# An antibody Fv against Dechloromonas bacteriohemerythrin

The binder covers a mostly helical face of bacteriohemerythrin from Dechloromonas. Exposed aromatic and aliphatic side chains lie along this surface, with acidic and amide groups among and around them.

Target sequence: MTEQVVVPLTGIEEIDQQHTQLVKCLDDLQDYIGSSYGFAAGFTALNTLMDYTRFHFAFEEQLLGQWNYPHLDNHIAEHKAIADDVAALWDGIEAGQEIDEKMVQTIRGWILDHIKAEDLQYANFLADSALP

Starting Fv: VH: DVQLQESGPSLVKPSQTLSLTCSVTGDSIDDKFWSWIRKFPGNRLEYMGYVFNARFTYYNPSLKSRISITRDTSKNQYYLDLNSVTTEDTATYYCANQAYDYWGQGTLVTVSA VL: DIVLTQSPATLSVTPGNSVSLSCRASQSKGIILHWYQQKSHESPRLLIKAASTRASGIPSRFSGSGSGTDFTLSINSVETEDFGMYFCQQVGTTPYTFGGGTKLEIK

Predicted starting complex, target first:
């Protein structure tokens, strides 16, 4: 029995809702890998993940800008690295490469590690800065 | 130097659609959030919604299915459509950027028979 | 929805004196609070972002403070150009909401 993935809460309702949806996009992609739905379903699932990732990263960046977050440039750089890696997977899928379990777990790791390390960091900044 | 400018009709009849344009210069509208806000008589401000792109928008639940916010990146413009207006929709309408540090001048729209 | 309650509704002040304007939120969680000035026939002007950071070009006589549910805009040595309406806005939780405003007028 594998441990259920837990998405840490930032305490920022919109961000936490978006994190939940992002994990759902990852779960949908994983469900299509071992299925008989074919390339169209996997292609659609990865495209949905890419669209949602772009939206979520932009939303976080604008929010952190409004907070005057001092590490915004680093956060943007990590977002870009993840987005570039996902885009490279997209290019491979368009060229006929299949998505396997290891690849999906790699993407899942990038996103969850980002949430744990970087998103909780800005949540702590909010608790420490303009409030106290 | 970002600049926003609202344009559209100043008078709209009840039950019609209010359609406004926000023209943006000095910044690209792509991959950013662009807002509509209105101010009623009596100084009450209401956040109406934002557009990021055609797939990702936010609309205030108070406006529900009456509101649509869209964009055209080739014109660097975004738009407000508010359907089925009543006299209660009479307000000054503003567009604003995602940091809220640039606003248009505002356009008064009167809904009257 | 997060309700922002501004007080007082009207504040009369002699130029040169200092004032504080209050904005109280109905909950403490998910608040990013901005302050605006709006003069007659003008659009809102961002003064303070994230409770305490002055926006670009805003004079140092304006300052913001507060946390949780209680936020304050302070104006040290009010000038004649400062008279007008002041609004708070929260942008941390949708629907984003505004306070009802405080009118700053000459005494």
């Amino acid at each position: 029995m594998t441990e259920q993935v837990v998405v840490p809460l930032t305490g920022i309702e919109e961000i936490d809702q978006q994190h939940t949806q992002l994990v759902k996009c990852l779960d949908d992609l994983q469900d299509y890998i071992g299925s008989s739905y074919g390339f169209a379903a996997g292609f659609t699932a990865l495209n949905t993940l890419m669209d949602y990732t772009r939206f979520h990263f932009a939303f976080e960046e604008q929010l952190l800008g409004q907070w005057n977050y001092p590490h915004l440039d680093n956060h943007i750089a990590e977002h870009k690295a993840i987005a570039d890696d996902v885009a490279a997977l997209w290019d491979g899928i368009e060229a006929g490469q299949e998505i396997d379990e290891k690849m999906v777990q790699t993407i899942r790791g990038w996103i969850l590690d980002h949430i744990k390390a970087e998103d909780l960091q800005y949540a702590n900044f909010l608790a420490d800065s303009a409030l106290p | 130097d970002v600049q926003l400018q609202e344009s559209g009709p100043s008078l709209v009849k009840p039950s019609q659609t209010l359609s406004l344009t926000c023209s943006v210069t000095g910044d690209s509208i792509d991959d950013k959030f662009w807002s509509w806000i209105r101010k009623f008589p009596g100084n009450r401000l209401e956040y109406m919604g934002y557009v990021f792109n055609a797939r990702f928008t936010y609309y205030n639940p108070s406006l529900k299915s009456r509101i649509s916010i869209t964009r055209d990146t080739s014109k660097n413009q975004y738009y407000l459509d508010l359907n089925s207006v009543t006299t209660e929709d009479t307000a000054t309408y503003y567009c604003a950027n995602q940091a809220y540090d640039y606003w248009g001048q505002g356009t008064l729209v009167t809904v009257s028979a | 929805d997060i309700v922002l309650t501004q007080s007082p509704a009207t504040l009369s002040v002699t130029p040169g004196n200092s004032v504080s304007l209050s904005c109280r939120a109905s909950q403490s969680k998910g608040i990013i609070l901005h302050w605006y000035q709006q003069k007659s026939h003008e659009s809102p002007r961002l003064l303070i972002k994230a409770a305490s950071t002055r926006a670009s070009g805003i004079p140092s006589r304006f300052s913001g403070s507060g946390s949780g549910t209680d936020f304050t805009l302070s104006i040290n040595s009010v000038e004649t150009e400062d008279f007008g309406m002041y609004f708070c806005q929260q942008v941390g939780t949708t629907p984003y909401t505004f306070g009802g405003g405080t009118k700053l007028e000459i005494k």

Residues are numbered sequentially along each chain, not by an antibody convention. All structures here are predicted, and each effect is a model's assessment of the interface, not a measurement. Every round alters the template, the best design so far, and is compared with it.

At the start, heavy-chain Phe33, Tyr50, Phe52 and Phe56 gather around target Phe55, Ala58 and Phe59. Light-chain Ile32 and Ala50 meet target Trp67, and both chains reach target Gln66.

## Round 1: heavy-chain Phe33→Val/Gln98→Ala and light-chain Gly92→Ala

With these three changes, computed binding goes down, and the template stays. Heavy-chain Phe33 spans target Phe55, Ala58, Phe59 and Gln62, whereas the short valine reaches only Gln62. Heavy-chain Ala98 keeps the glutamine's contacts, and light-chain Ala92 finds no stable partner. Hydrogen bonds appear to target Glu14 and Asp51, but light-chain His34 loses its bond to target Gln66. Reduced hydrophobic cover is a plausible cause, though no change is tested alone.

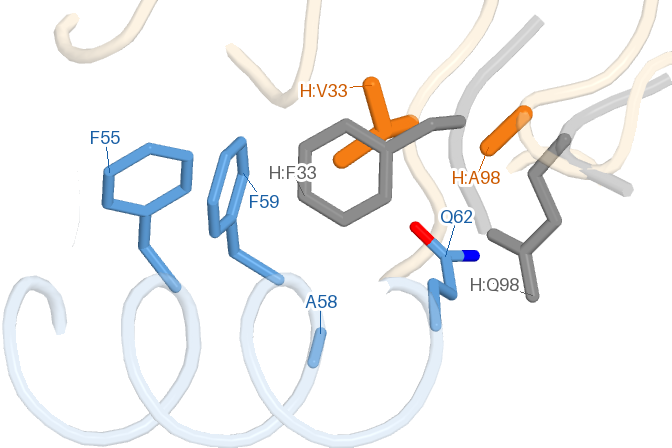
Heavy-chain Phe33→Val/Gln98→Ala near target Phe55, Ala58, Phe59 and Gln62, with old side chains gray, new ones orange and target residues blue. The close-ups each come from a single predicted structure, whose polar contacts are dashed; the description keeps to bonds found in a majority of the models.

## Round 2: heavy-chain Tyr50→Val and light-chain Ala51→Val/Thr94→Lys

The calculation strongly disfavors this set, which is dropped. In the template, heavy-chain Tyr50 rests against target Phe59, light-chain Thr94 hydrogen-bonds to target Glu14, and light-chain Ala51 has no lasting contact. The variant cannot be placed reliably on the target, so there are no new contacts to read, and this round cannot separate the three changes.

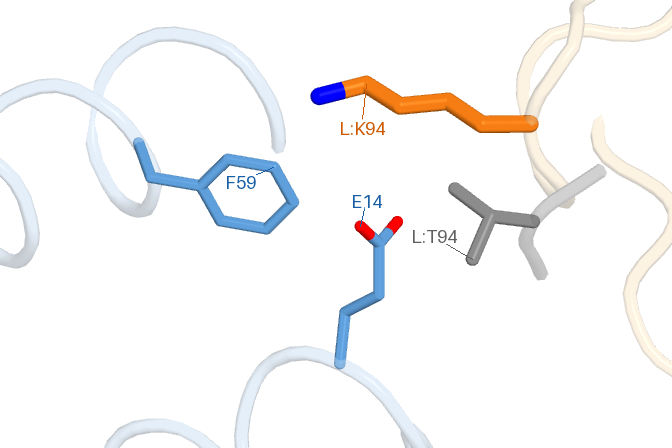
Light-chain Thr94→Lys, shown with target Glu14 and Phe59.

## Round 3: light-chain Val91→Gln

Computed binding holds about level, so valine stays. It only grazes target Leu63 and Gln66, while glutamine hydrogen-bonds to that Gln66. However, light-chain His34 loses its own bond to the same residue, so one partner seems simply to replace another.

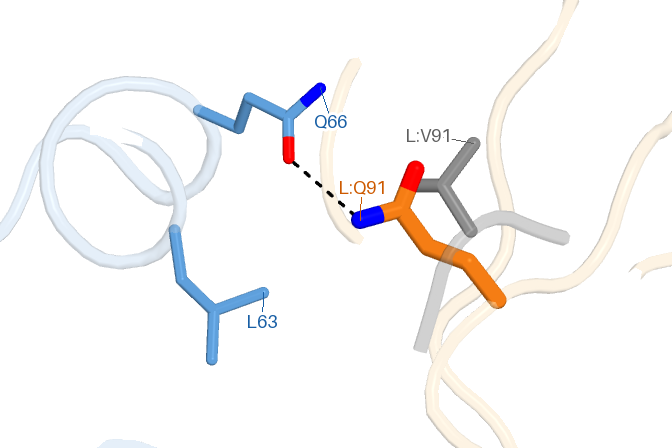
Light-chain Val91→Gln beside target Leu63 and Gln66.

## Round 4: heavy-chain Tyr50→Val

This change is expected to hurt badly and is not kept. The model again finds no dependable arrangement of the complex. Valine is probably too short to replace the ring against target Phe59. This change alone could account for round 2, leaving that round's light-chain changes unjudged.

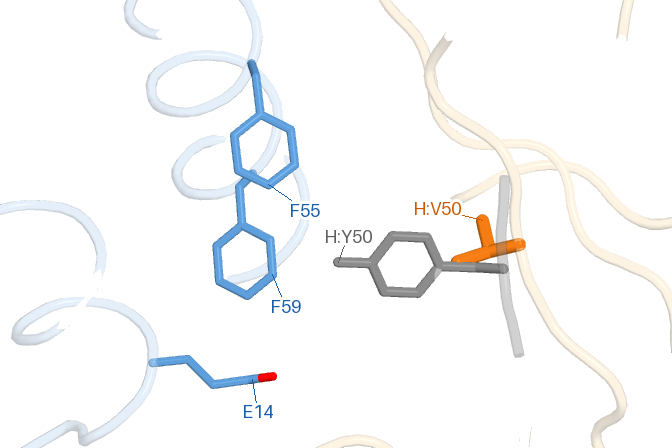
Heavy-chain Tyr50→Val with target Glu14, Phe55 and Phe59.

## Round 5: heavy-chain Phe56→Asn/Gln98→Phe/Tyr100→Phe

Computed binding goes up, and all three changes enter the template. Heavy-chain Phe56 lies against target Asp51, Tyr52 and Phe55. Asparagine retains the Phe55 contact and hydrogen-bonds to Asp51, chemistry better suited to a carboxylate. Heavy-chain Phe98 keeps the glutamine's contact with target Gln62 and its backbone bond to target Gln66, and also reaches target Phe59. Heavy-chain Phe100 lacks the tyrosine's steady contact with target Gln66.

Elsewhere, heavy-chain Asn53 bonds to target Asp51 as heavy-chain Arg55 loses its salt bridge there, and light-chain Thr94 gains a backbone hydrogen bond with target Glu13. The credit belongs to the set as a whole.

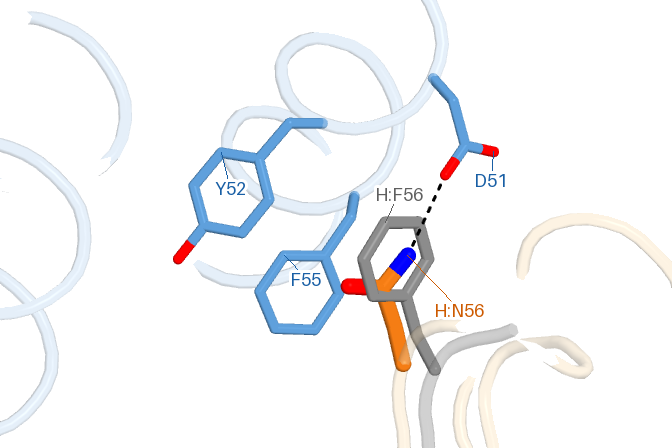
Heavy-chain Phe56→Asn beside target Asp51, Tyr52 and Phe55.

## Round 6: heavy-chain Tyr50→Leu

Leucine is heavily disfavored by the calculation, and tyrosine remains. The complex is too uncertain to interpret. Leucine is longer than valine and also hydrophobic, which suggests that an oily side chain is not enough beside target Phe59. The ring's shape or its hydroxyl may matter.

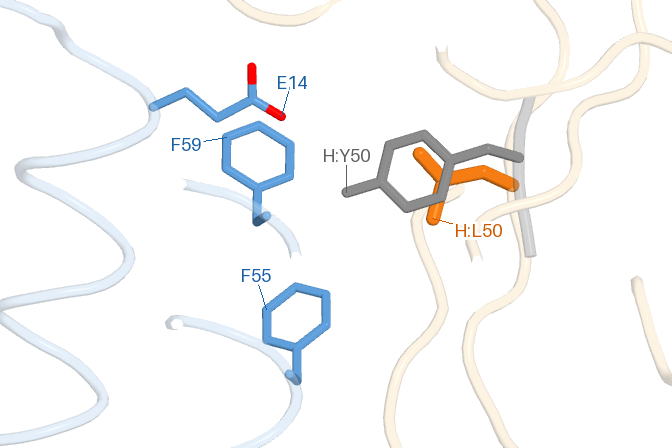
Heavy-chain Tyr50→Leu with target Glu14, Phe55 and Phe59.

## Round 7: heavy-chain Phe33→Tyr

Computed binding goes down sharply, leaving the template as it is. Phenylalanine sits against target Phe55, Ala58 and Phe59, and with tyrosine no trustworthy binding geometry emerges. The only difference is a hydroxyl, which may be too bulky or too polar for this nonpolar spot.

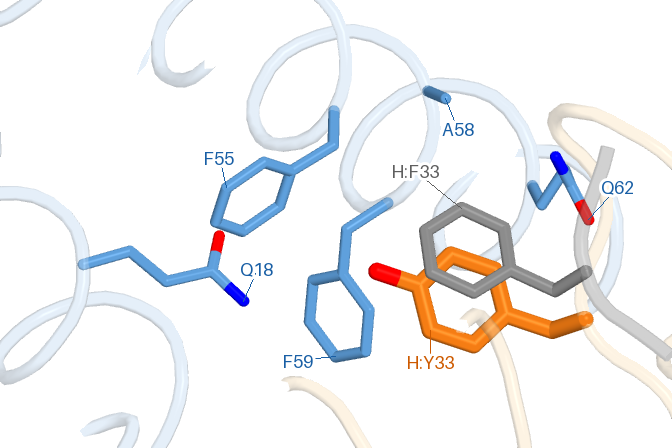
Heavy-chain Phe33→Tyr among target Gln18, Phe55, Ala58, Phe59 and Gln62.

## Round 8: heavy-chain Tyr50→Gln

This change is expected to hurt, and it is set aside. The complex survives, but glutamine only brushes target Phe59, where tyrosine makes firm contact. Light-chain Thr94 loses its backbone bond with target Glu13, while heavy-chain Phe98 gains contact with target Gln66. Like the aliphatic replacements, the amide seems unable to supply the ring's broad surface.

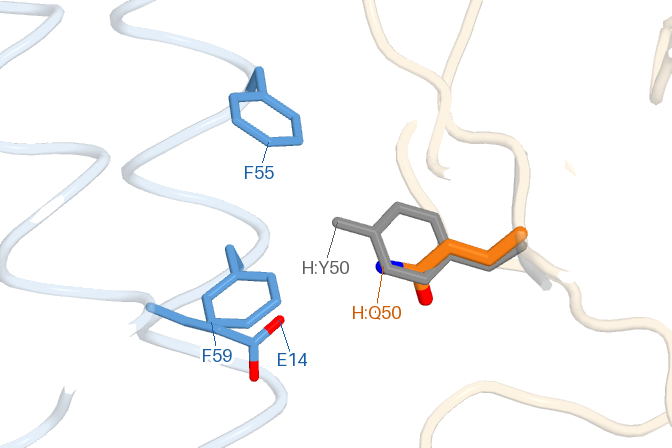
Heavy-chain Tyr50→Gln with target Glu14, Phe55 and Phe59.

## Round 9: heavy-chain Phe33→Leu

The calculation favors leucine, which joins the template. It gives up target Phe55 but keeps Ala58 and Phe59, and adds both contact and a backbone hydrogen bond with target Gln62. Heavy-chain Tyr50 now meets target Phe55, and heavy-chain Arg55 regains its salt bridge to target Asp51. Read alongside valine and tyrosine, this suggests a snug site where a medium-sized hydrophobe reaches the target and lets its neighbors settle.

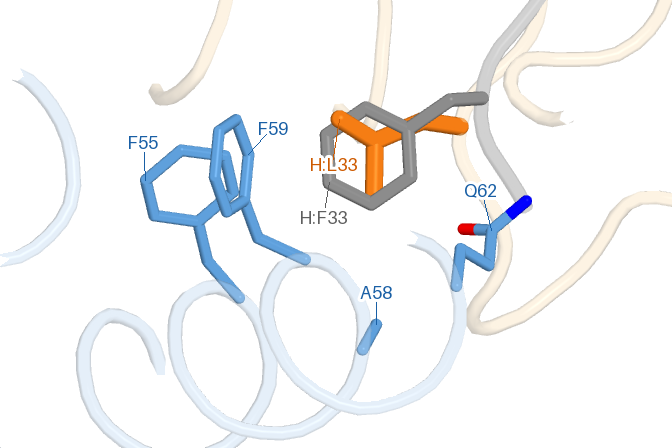
Heavy-chain Phe33→Leu against target Phe55, Ala58, Phe59 and Gln62.

## Round 10: heavy-chain Asp31→Lys/Leu33→Phe/Phe100→Tyr

Together these send computed binding far down, and none is retained. The model cannot settle on a complex. Two changes restore residues that earlier templates tolerated, although heavy-chain Leu33→Phe undoes the last gain. Suspicion therefore falls on heavy-chain Asp31→Lys, which replaces a salt bridge to target Arg54 with a like charge. That remains an inference, since the change is not isolated.

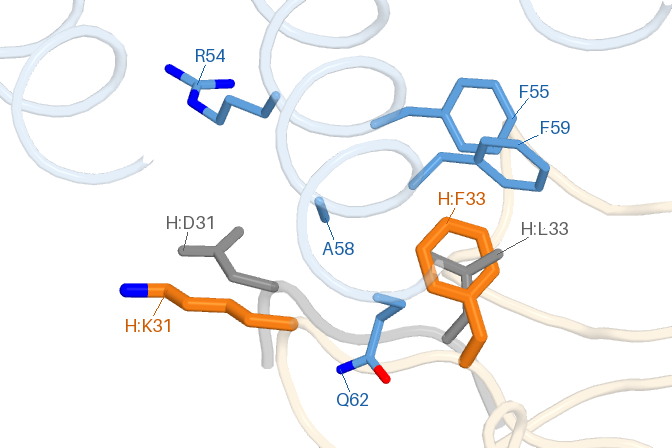
Heavy-chain Asp31→Lys/Leu33→Phe with target Arg54, Phe55, Ala58, Phe59 and Gln62.

## Round 11: light-chain Thr93→Ser

Serine is expected neither to help nor to hurt, so threonine stays. A glancing contact with target Glu13 becomes a hydrogen bond, while heavy-chain Arg55 loses its salt bridge to target Asp51. These may offset each other, or both may be worth little because water competes for exposed polar groups.

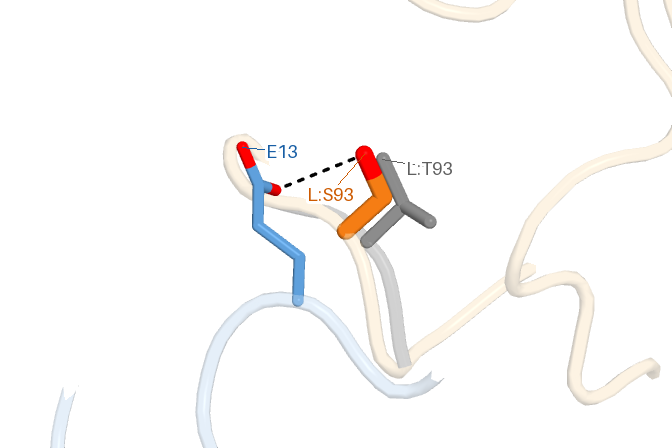
Light-chain Thr93→Ser beside target Glu13.

## Round 12: light-chain Gly30→Asn

The calculation is essentially indifferent, and the template keeps glycine. Glycine skims target Gly11, and asparagine extends that faint contact to target Ile12 and Glu13. Proximity without a hydrogen bond or a close fit appears to add little.

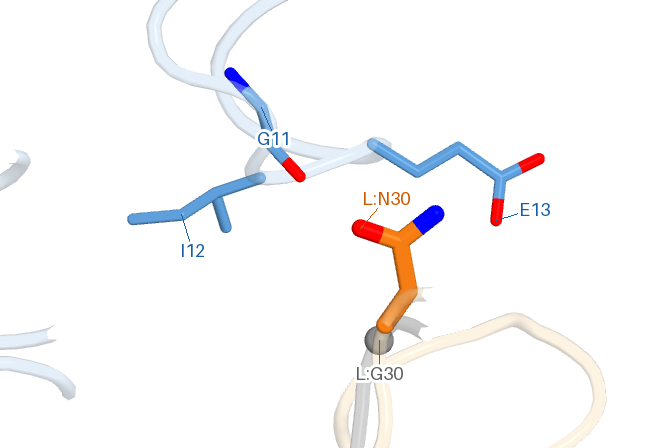
Light-chain Gly30→Asn near target Gly11, Ile12 and Glu13.

## Round 13: light-chain Thr94→Pro

Computed binding goes down with proline, which is discarded. Both residues lie against target Glu14, so the contacts do not explain the drop. Proline restricts the backbone and lacks both a hydroxyl and a backbone NH, which might ill suit a loop facing acidic residues.

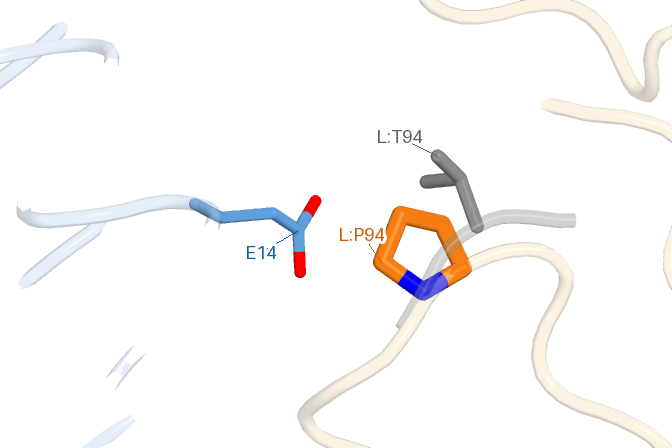
Light-chain Thr94→Pro beside target Glu14.

## Round 14: heavy-chain Arg55→His

Computed binding scarcely moves, and arginine stays. It forms a salt bridge with target Asp51 and a hydrogen bond with target Thr48, whereas histidine only just reaches Asp51. These interactions therefore seem dispensable, perhaps because heavy-chain Asn56 already serves that carboxylate.

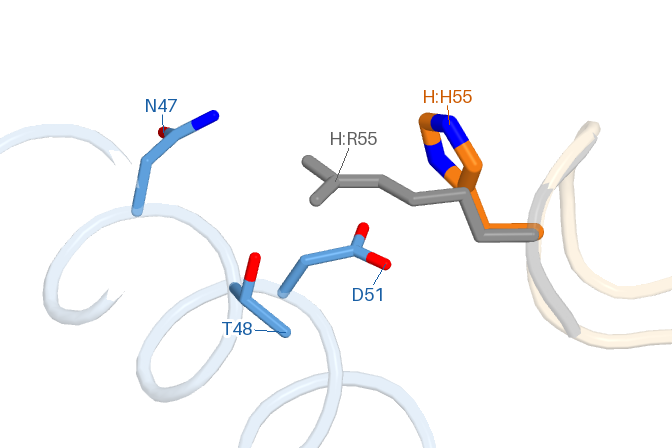
Heavy-chain Arg55→His near target Asn47, Thr48 and Asp51.

## Round 15: light-chain Gly92→Val

Valine is expected to help and is carried forward. Glycine only grazes target Ile12 and Glu13, but valine settles against target Leu126, a natural hydrophobic partner that alanine does not engage in round 1. Light-chain Ile32 also reaches target Leu126, heavy-chain Phe98 meets target Leu63, and heavy-chain Phe100 meets target Gln66. This wider contact apparently outweighs light-chain Tyr96 losing its hydrogen bond and contact with target Glu14.

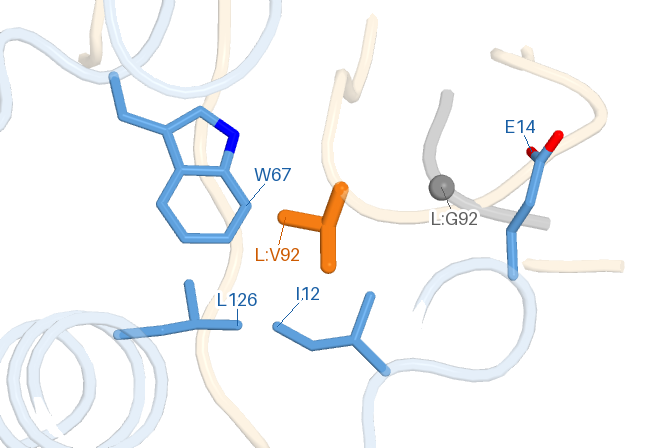
Light-chain Gly92→Val with target Ile12, Glu14, Trp67 and Leu126.

## Round 16: heavy-chain Tyr50→Lys

The calculation disfavors lysine, so the template is unchanged. Tyrosine here hydrogen-bonds to target Glu14 and covers target Phe55 and Phe59. Lysine makes a salt bridge to Glu14 but leaves both rings. The light chain gains contacts with target Asn68 and Glu14, while contacts with target Asp51, Ala58 and Gly65 are lost elsewhere. A matched charge seems not to repay the missing aromatic surface.

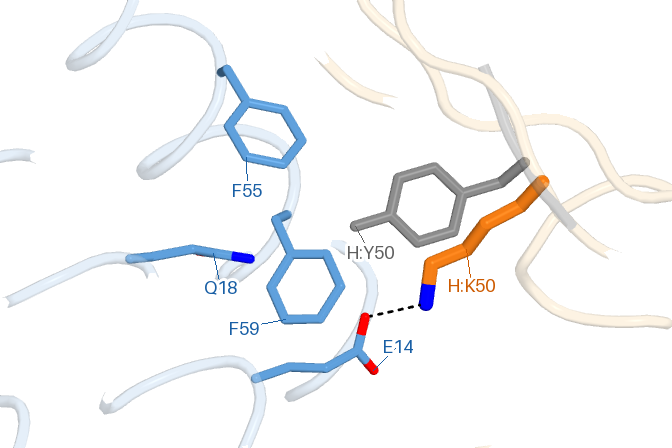
Heavy-chain Tyr50→Lys with target Glu14, Gln18, Phe55 and Phe59.

## The best design

The best design comes from round 15 and carries heavy-chain Phe33→Leu/Phe56→Asn/Gln98→Phe/Tyr100→Phe and light-chain Gly92→Val. Its computed binding is far above that of the start, and its interface is predicted with confidence.

Final Fv: VH: DVQLQESGPSLVKPSQTLSLTCSVTGDSIDDKLWSWIRKFPGNRLEYMGYVFNARNTYYNPSLKSRISITRDTSKNQYYLDLNSVTTEDTATYYCANFAFDYWGQGTLVTVSA VL: DIVLTQSPATLSVTPGNSVSLSCRASQSKGIILHWYQQKSHESPRLLIKAASTRASGIPSRFSGSGSGTDFTLSINSVETEDFGMYFCQQVVTTPYTFGGGTKLEIK

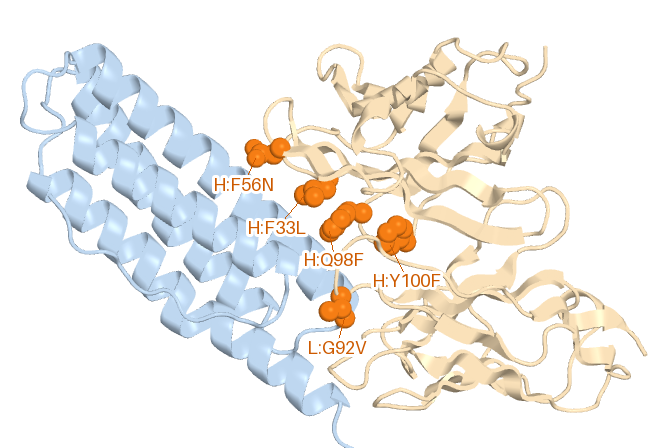
The whole final complex, with the target pale blue, the binder pale orange and side chains that differ from the start as orange spheres.

## What this target wants from a binder

The predictions favor close hydrophobic cover of target Phe55, Ala58 and Phe59. Heavy-chain position 50 prefers tyrosine to every replacement tried, and heavy-chain position 33 does best with leucine. Heavy-chain Phe52 and Phe98 complete this cover, although neither is tested alone. On the light chain, Val92 and Ile32 supply aliphatic contact with target Leu126, and Ile32 also meets target Trp67.

Around this core, the favored design matches polar partners: heavy-chain Asp31 with target Arg54, heavy-chain Asn53 and Asn56 with target Asp51, light-chain Thr94 with target Glu14, and light-chain His34 and the heavy-chain Phe98 backbone with target Gln66. Extra polar contacts at light-chain positions 30, 91 and 93 bring no clear predicted gain, and heavy-chain Arg55 appears replaceable.

The predictions argue against losing the ring at heavy-chain position 50, tyrosine at heavy-chain position 33, proline at light-chain position 94 and, less certainly, a positive charge facing target Arg54.